A tryptophan sits at the very end of the target chain, its broad aromatic ring within reach of a binder's framework. The chain comes from an IS200/IS605 family transposase of Ktedonobacter, and the binder is a 120-residue nanobody. Every structure and outcome here is a model's prediction, with no binding measured.

The target: MDYQSKSHAKFLILSHLIFVCKYRKKLLIHYGNETKGIFEGIAANSDFSFETLEVDQDHIHCLVQSEPRISPLAIVRKLKQESTVQLWKKHEKDLKRYFW

The starting nanobody: QVKLQQSGGGLVQPGGSLRLSCAASESIDGIGIMGWYRQAPGNQRELVATIMYGFDPEYADSVKGRFTISRDNAKNTVYLQMNNLEPGDTAVYYCNLIDLWAIDGDDEYWGQGTQVTVSS

In silico complex, binder last:
């Protein structure tokens, strides 16, 4: 359907999100690539997508694309909660050494 | 940064019930891991119960069937319902929250502790 789908306007916004491992910077050294993959997987099944997603030694930097009606706080909550669960499932013993 | 305020402890007879509360000073939405620990005099702090998004709650064997952990994100509160209490449950109880990807605070928080005493 080439031009018959212009019956309404669509626009997207970009949200700049930074997640910080403030006191456990080595966590991203060990799990950075895995965390990046987890974030990408979460977005693939969600109502937002990443324009950019970068992980360094002490933070996760992303530009998130979504429709304006999607709350940036809801995106943050989903990313934090689901990534924590997925990392914990695989690495519970190691993660306990960083927290308990 | 989150501060945890505990309440609900006290003195109770064996067989009694108590409900512990742990109110967070800020939103706990997005925090996937919360728990209750206890420490009796002369003992190490031990895990009592955990609640994680995506998992059934887990309990220490000594409290299974008697204790229930729950969370209410709208009230920023974690609960521990303790039923059929025994003298061996006497301890200081601590709530704990883990925020793995902190934006502007710590990634682990502990409540101040709540005394529970079960005596005949």
């Amino acid at each position: 359907m080439d031009y018959q789908s212009k019956s309404h306007a669509k626009f997207l916004i970009l949200s700049h999100l930074i997640f910080v491992c403030k006191y456990r910077k080595k966590l991203l050294i060990h799990y950075g690539n895995e965390t990046k993959g987890i974030f990408e997987g979460i977005a693939a099944n969600s109502d937002f997508s990443f324009e950019t997603l970068e992980v360094d030694q002490d933070h996760i930097h992303c530009l998130v694309q979504s429709e304006p009606r999607i709350s940036p706080l809801a995106i943050v909550r989903k990313l934090k909660q689901e990534s924590t669960v997925q990392l914990w499932k695989k690495h519970e013993k190691d993660l306990k050494r960083y927290f308990w | 940064q989150v501060k945890l305020q505990q309440s609900g402890g006290g003195l109770v007879q064996p067989g009694g019930s108590l409900r512990l509360s742990c109110a967070a000073s800020e939103s706990i939405d997005g925090i996937g891991i919360m728990g209750w620990y206890r420490q009796a005099p002369g003992n190490q702090r031990e895990l009592v119960a955990t609640i994680m998004y995506g998992f059934d709650p887990e309990y220490a064997d000594s409290v299974k069937g008697r204790f229930t952990i729950s969370r209410d994100n709208a009230k920023n509160t974690v609960y521990l319902q303790m039923n059929n209490l025994e003298p061996g449950d006497t301890a200081v109880y601590y709530c704990n929250l883990i925020d793995l990807w902190a934006i502007d605070g710590d990634d682990e928080y502990w409540g101040q502790g709540t005394q529970v005493t079960v005596s005949s």

Numbering runs sequentially along each chain, without an antibody scheme. At the start, the nanobody's CDR3 sets Trp101 into a largely hydrophobic pocket lined by target residues including Phe19, Leu27, Leu28, Ile60 and Leu87. CDR1 and CDR2 lie along the target helix carrying Arg77, Lys80 and Trp88, while framework Tyr37 hydrogen-bonds to that terminal tryptophan, Trp100. Each candidate makes substitutions in the working design, the best nanobody so far, and is compared with it.

The first candidate, Y53T, replaces a CDR2 tyrosine resting on the target's Gln81 and Val85. Predicted binding is about the same, so the starting design stays. Threonine only grazes those residues, which suggests the ring contributes little.

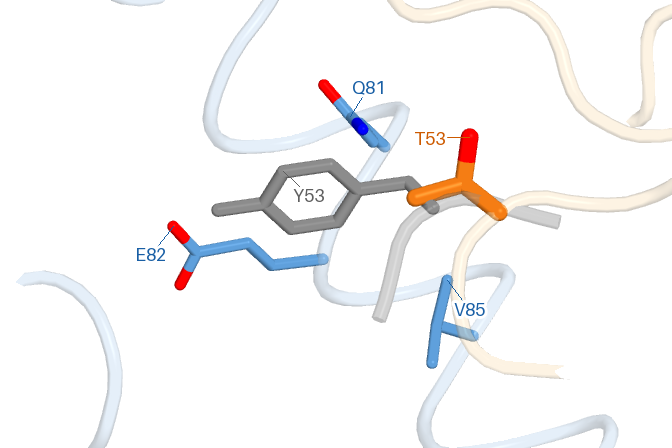
Y53T beside the target's Gln81 and Val85, with the old side chain gray, the new one orange and target residues blue. The close-ups each come from a single predicted structure, whose polar contacts are dashed; the description keeps to bonds found in a majority of the models.

D29E+G30E changes CDR1, where Asp29 leans on the target's Arg77 and Gly30 skims Arg77, Lys80 and Gln81. This is a comparable predicted binder and is not kept. Glu29 forms a salt bridge with Arg77 and Glu30 with Lys80, but exposed charge pairs may barely repay the water they displace.

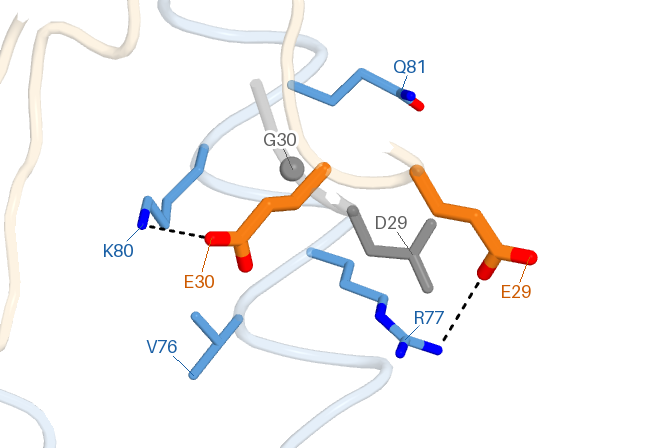
D29E+G30E near the target's Arg77, Lys80 and Gln81.

In CDR3, A102P+I103T alters an alanine whose backbone hydrogen-bonds to the target's Val20 and an isoleucine touching Phe19 and Val76. The result is a better predicted binder and becomes the working design. Pro102 keeps the backbone bond and adds packing against Val20, while Thr103 holds on to Phe19. Proline may steady the loop against the target strand, though the two effects cannot be separated.

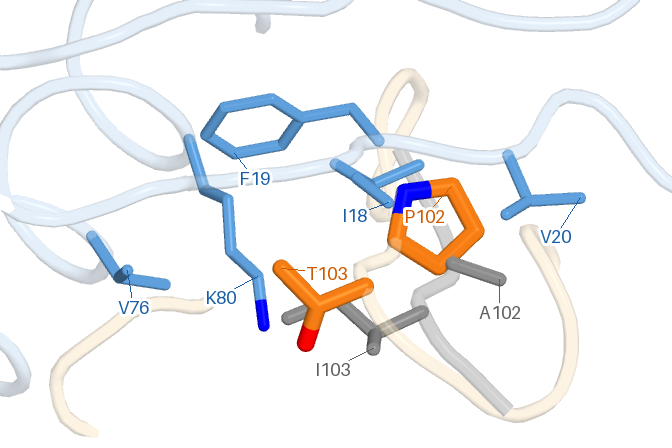
A102P+I103T beside the target's Phe19, Val20 and Val76.

I31L swaps a CDR1 residue whose contact is a backbone hydrogen bond with the target's Gln81. It makes a better predicted binder and is carried forward. Leu31 has no steady target contact, but the nanobody's Tyr37, Leu47 and Thr50 pick up contacts with the target's Trp100. The benefit is probably indirect, through how the nanobody sits.

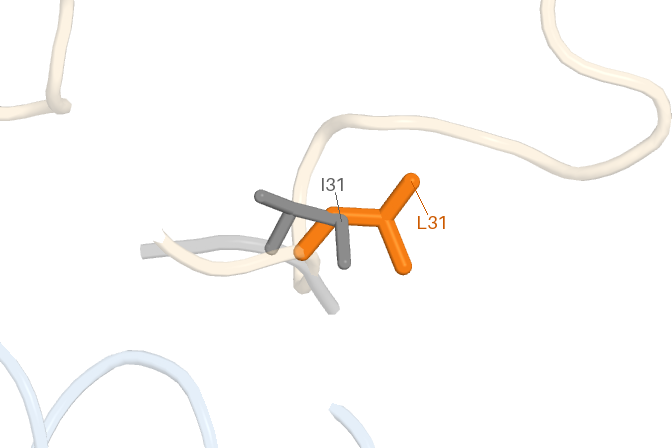
I31L, with no target residue close enough to draw.

S27T+E108P pairs a CDR1 serine that brushes the target's Arg77 with a CDR3 glutamate salt-bridged to Arg24. The candidate is a poorer predicted binder and is dropped. Thr27 now presses on Arg77, while Pro108 has no lasting contact. Proline might constrain this end of the loop awkwardly, but either substitution could be responsible.

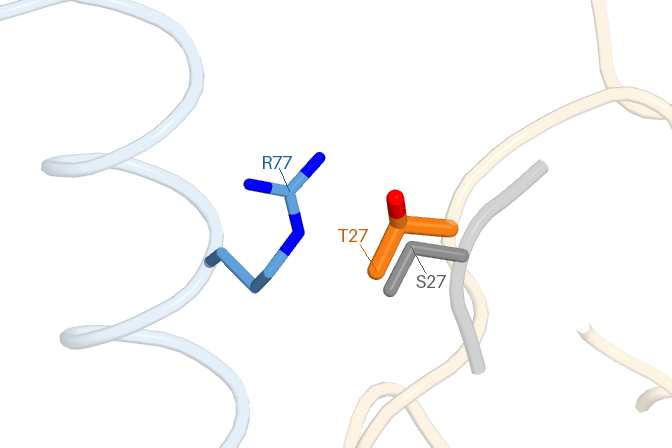
S27T beside the target's Arg77.

Next is E58M+I98V. In CDR2, Glu58 pairs with the target's Lys96 while lying near the like-charged Glu92; in CDR3, Ile98 touches the target's Phe99 and Trp100. A far poorer predicted binder results. Met58 hardly reaches Lys96, and Val98 keeps only Phe99, so lost charge pairing, thinner aromatic packing or both may be the cost.

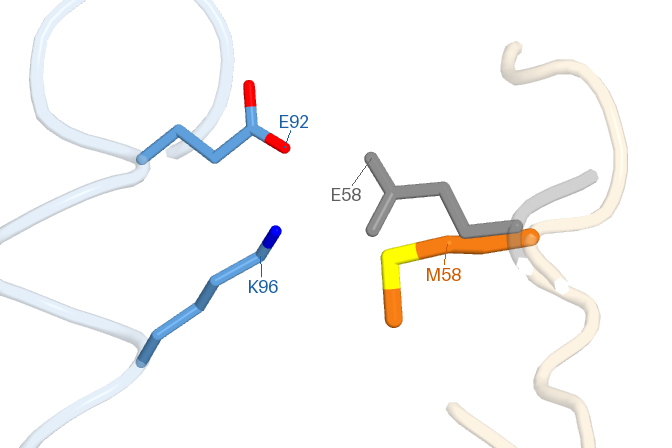
E58M near the target's Glu92 and Lys96.

T103S removes one methyl group from the threonine lying against the target's Phe19. That yields a far poorer predicted binder. Ser103 makes no steady contact, the pose shifts, and the nanobody's Tyr37, Leu47 and Thr50 lose their packing on the target's Trp100. Isoleucine and threonine both reach Phe19, so a branched side chain here seems to help hold the nanobody in position.

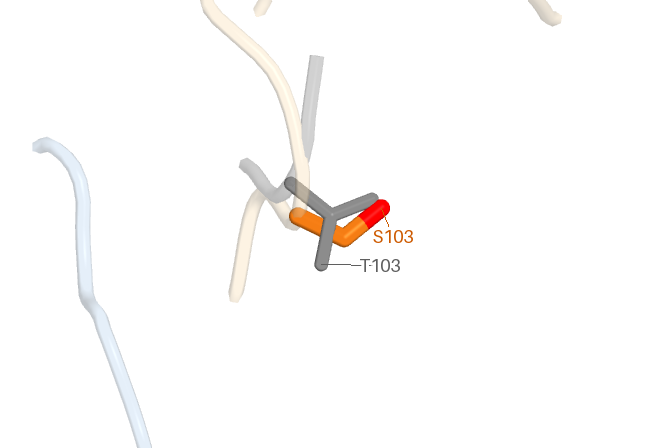
T103S, with the old binder laid onto the new pose and no target residue close enough to draw.

G30D puts an acid in place of the glycine skimming the target's Arg77, Lys80 and Gln81. It is neither a better nor a poorer predicted binder, and glycine stays. Asp30 forms a salt bridge with Arg77, yet again an extra charge pair from CDR1 brings no evident gain.

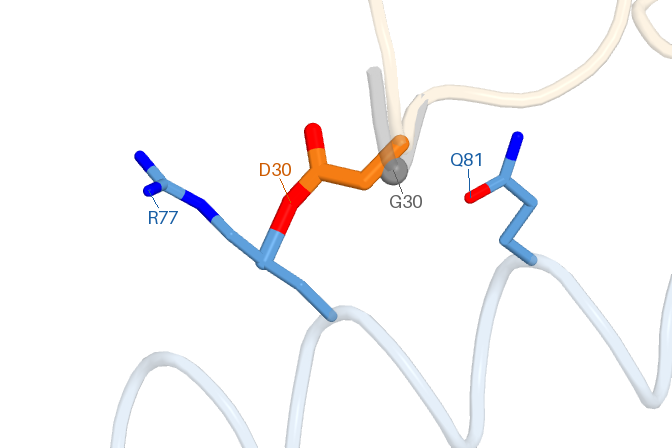
G30D beside the target's Arg77 and Gln81.

F55M+W101E replaces two aromatics: Phe55, on the target's Val85, Trp88 and Lys89, and Trp101, in the pocket. This is a far poorer predicted binder, and the model cannot place it with confidence. Burying a charge among hydrophobic side chains is the likely problem, although the loss of Phe55 may contribute.

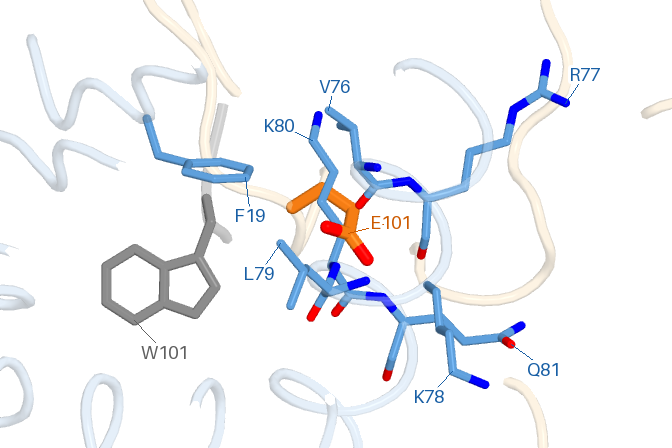
W101E, with the variant laid onto the earlier design's pose near the target's Phe19 and Lys80.

M52V shortens a CDR2 methionine spanning the target's Thr84, Val85 and Trp88. The working design gives way to this better predicted binder. Val52 touches only Trp88, while the nanobody's Ile33 gains Thr84. A compact side chain may let the neighboring loops settle more closely onto the helix.

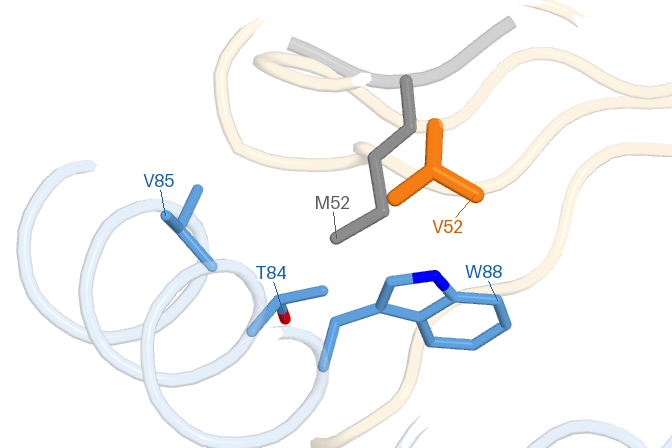
M52V beside the target's Thr84, Val85 and Trp88.

I98L rearranges a side chain that now rests on the target's Phe99. The candidate is an equivalent predicted binder, so isoleucine remains. Leu98 reaches both Phe99 and Trp100, and this aromatic patch appears to accept either isomer.

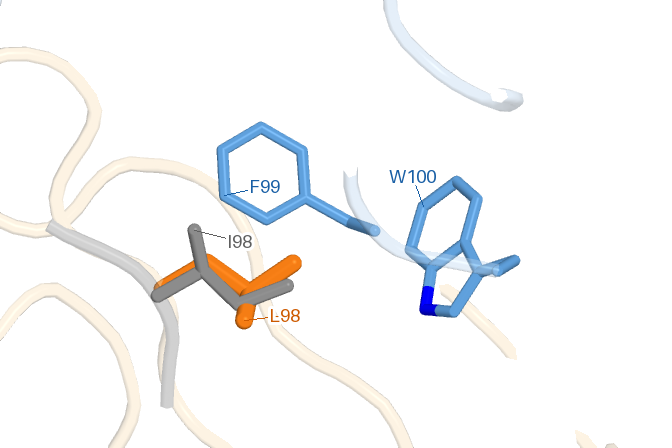
I98L against the target's Phe99 and Trp100.

D99E+W101F lengthens the aspartate that lies along the target's Lys80 and pairs with its charge, and shrinks the pocket tryptophan. Together they give a poorer predicted binder. Glu99 retains the salt bridge without the packing, while Phe101 meets most of the pocket but misses Cys21. Both fits look somewhat looser, and the blame cannot be divided.

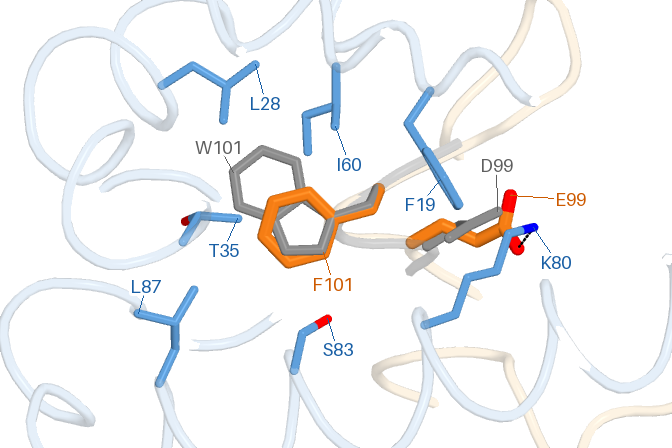
D99E+W101F among the target's Phe19, Leu28, Ile60, Lys80 and Leu87.

Y53N+D99Y replaces the tyrosine now touching the target's Gln81 and the aspartate paired with Lys80. Out comes a poorer predicted binder. Asn53 scarcely meets the helix, Tyr99 only brushes the target's Phe99, and the pose moves. Since position 53 tolerated threonine, losing the Lys80 salt bridge is the likelier cause.

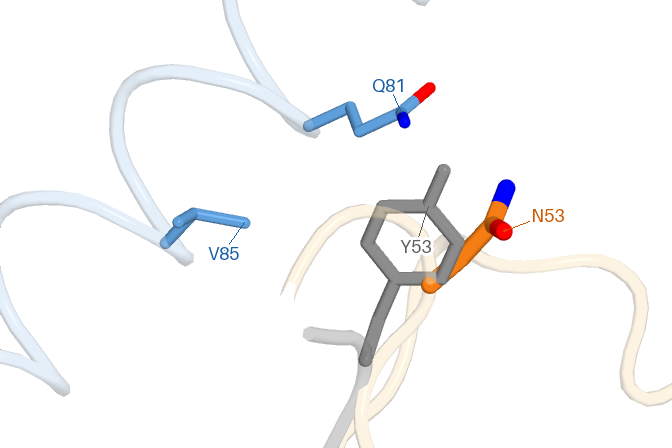
Y53N near the target's Gln81 and Val85.

D107G+E108D changes two CDR3 acids that both form salt bridges with the target's Arg24, with Asp107 also touching Tyr23. This better predicted binder becomes the working design. Both bridges vanish, but the nanobody's Asp99 gains a backbone hydrogen bond with Arg24, and Ile33 and Val52 reach the target's Phe99 and Trp100, respectively. Glycine's flexibility may let the loop settle, though neither substitution is tested alone.

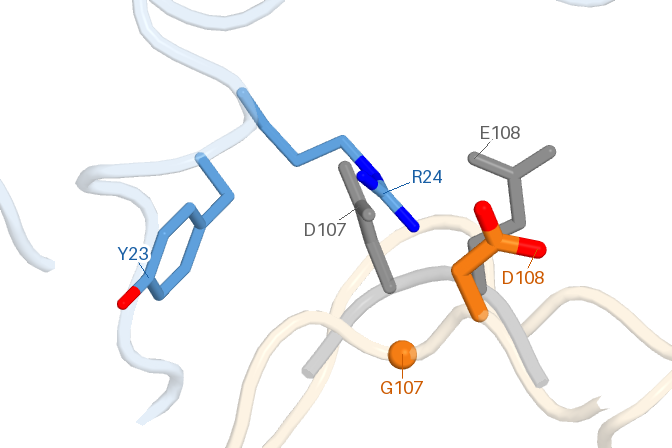
D107G+E108D near the target's Tyr23 and Arg24.

V52L+L100F enlarges two hydrophobic residues. Val52 touches the target's Trp88 and Trp100, while Leu100 nestles among Leu27, Thr84, Leu87 and Phe99. The pair makes a poorer predicted binder. Phe100 adds contacts with Trp88 and Leu95, but Leu52 loses the terminal tryptophan and Thr103 loses a hydrogen bond to Lys80. The extra bulk may nudge neighbors out of place.

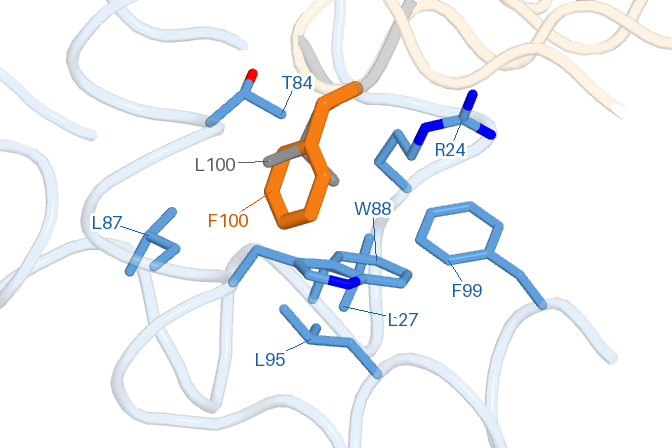
L100F among the target's Leu27, Thr84, Leu87, Trp88, Leu95 and Phe99.

W101L changes only the tryptophan filling the target's pocket from Phe19 to Leu87. On its own it produces a far poorer predicted binder. Leu101 touches Phe19, Phe39 and Lys80 but leaves the rest of the lining, and the nanobody's Leu100 loses its backbone bond with Arg24. Hydrophobicity alone appears insufficient without a large, flat ring.

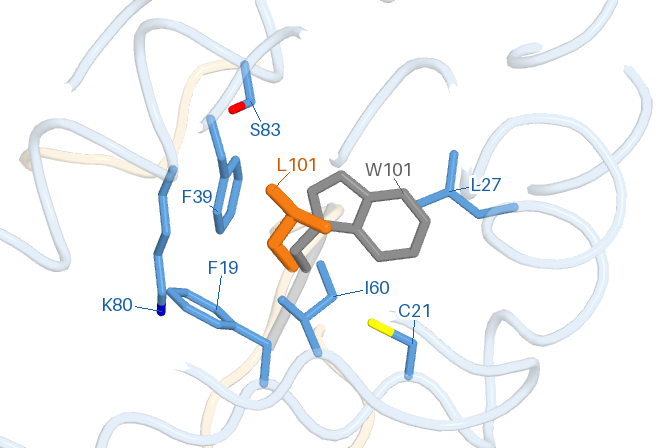
W101L among the target's Phe19, Cys21, Leu27, Phe39, Ile60 and Lys80.

D99E, by itself, adds one methylene to the aspartate that hugs the target's Lys80 and bonds through its backbone with Arg24. It is a poorer predicted binder. The salt bridge and backbone bond survive, but the packing on Lys80 goes, along with contacts from the nanobody's Ile33, Val52 and Pro102. Length evidently matters here as well as charge.

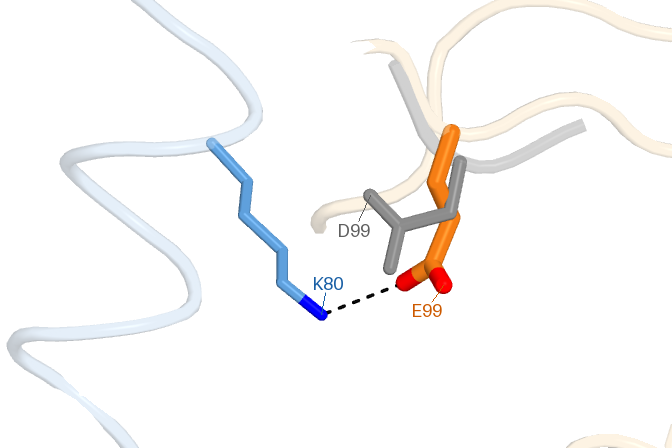
D99E beside the target's Lys80.

T50I+L100P replaces a CDR2 threonine on the target's Trp100 and the leucine that lies among Leu27, Thr84, Leu87 and Phe99 while backbone-bonding with Arg24. The outcome is a far poorer predicted binder, with a shifted pose. Ile50 touches both terminal aromatics, but Pro100 reaches only Leu28. Proline lacks both leucine's reach and a backbone NH, making it the likelier culprit.

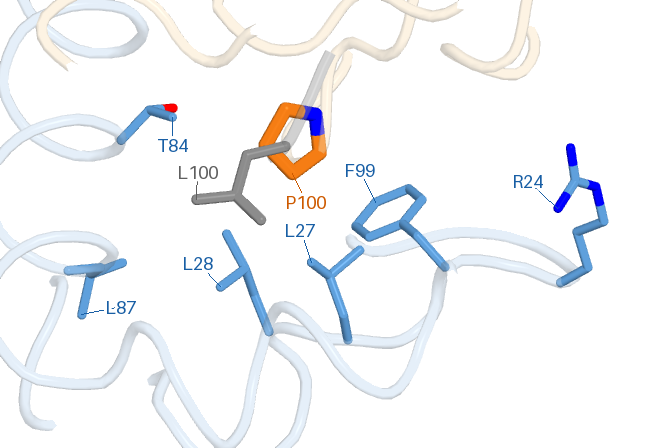
L100P near the target's Arg24, Leu27, Leu28, Thr84, Leu87 and Phe99.

The best design overall carries I31L+M52V+A102P+I103T+D107G+E108D. It is a far better predicted binder than the starting nanobody, with a confidently modelled interface.

Its sequence: QVKLQQSGGGLVQPGGSLRLSCAASESIDGLGIMGWYRQAPGNQRELVATIVYGFDPEYADSVKGRFTISRDNAKNTVYLQMNNLEPGDTAVYYCNLIDLWPTDGDGDYWGQGTQVTVSS

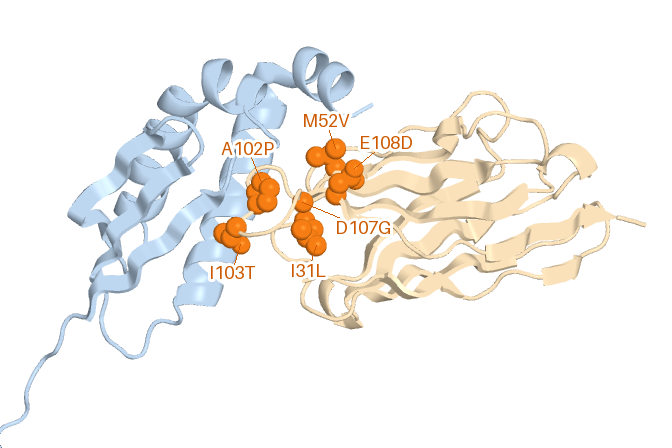
The whole final complex, with the target pale blue, the nanobody pale orange and side chains that differ from the start as orange spheres.

For this target, the predictions favor a CDR3 anchored by tryptophan at 101, filling the pocket around the target's Phe19, Leu27, Leu28 and Leu87. Around it they favor a short acid at 99 for Lys80, leucine at 100, and proline at 102 with threonine at 103 along Val20 and Phe19. A second patch, the target's Trp88, Phe99 and Trp100, suits modest hydrophobic side chains such as the nanobody's Ile33, Leu47, Val52 and Ile98. Phe55 and Glu58 are worth retaining, though neither is varied alone.

Added salt bridges from CDR1 bring no predicted gain, and those from positions 107 and 108 to the target's Arg24 appear dispensable. What the predictions disfavor is a smaller or charged residue at 101, a longer one at 99, serine at 103, and probably proline or extra bulk at 100.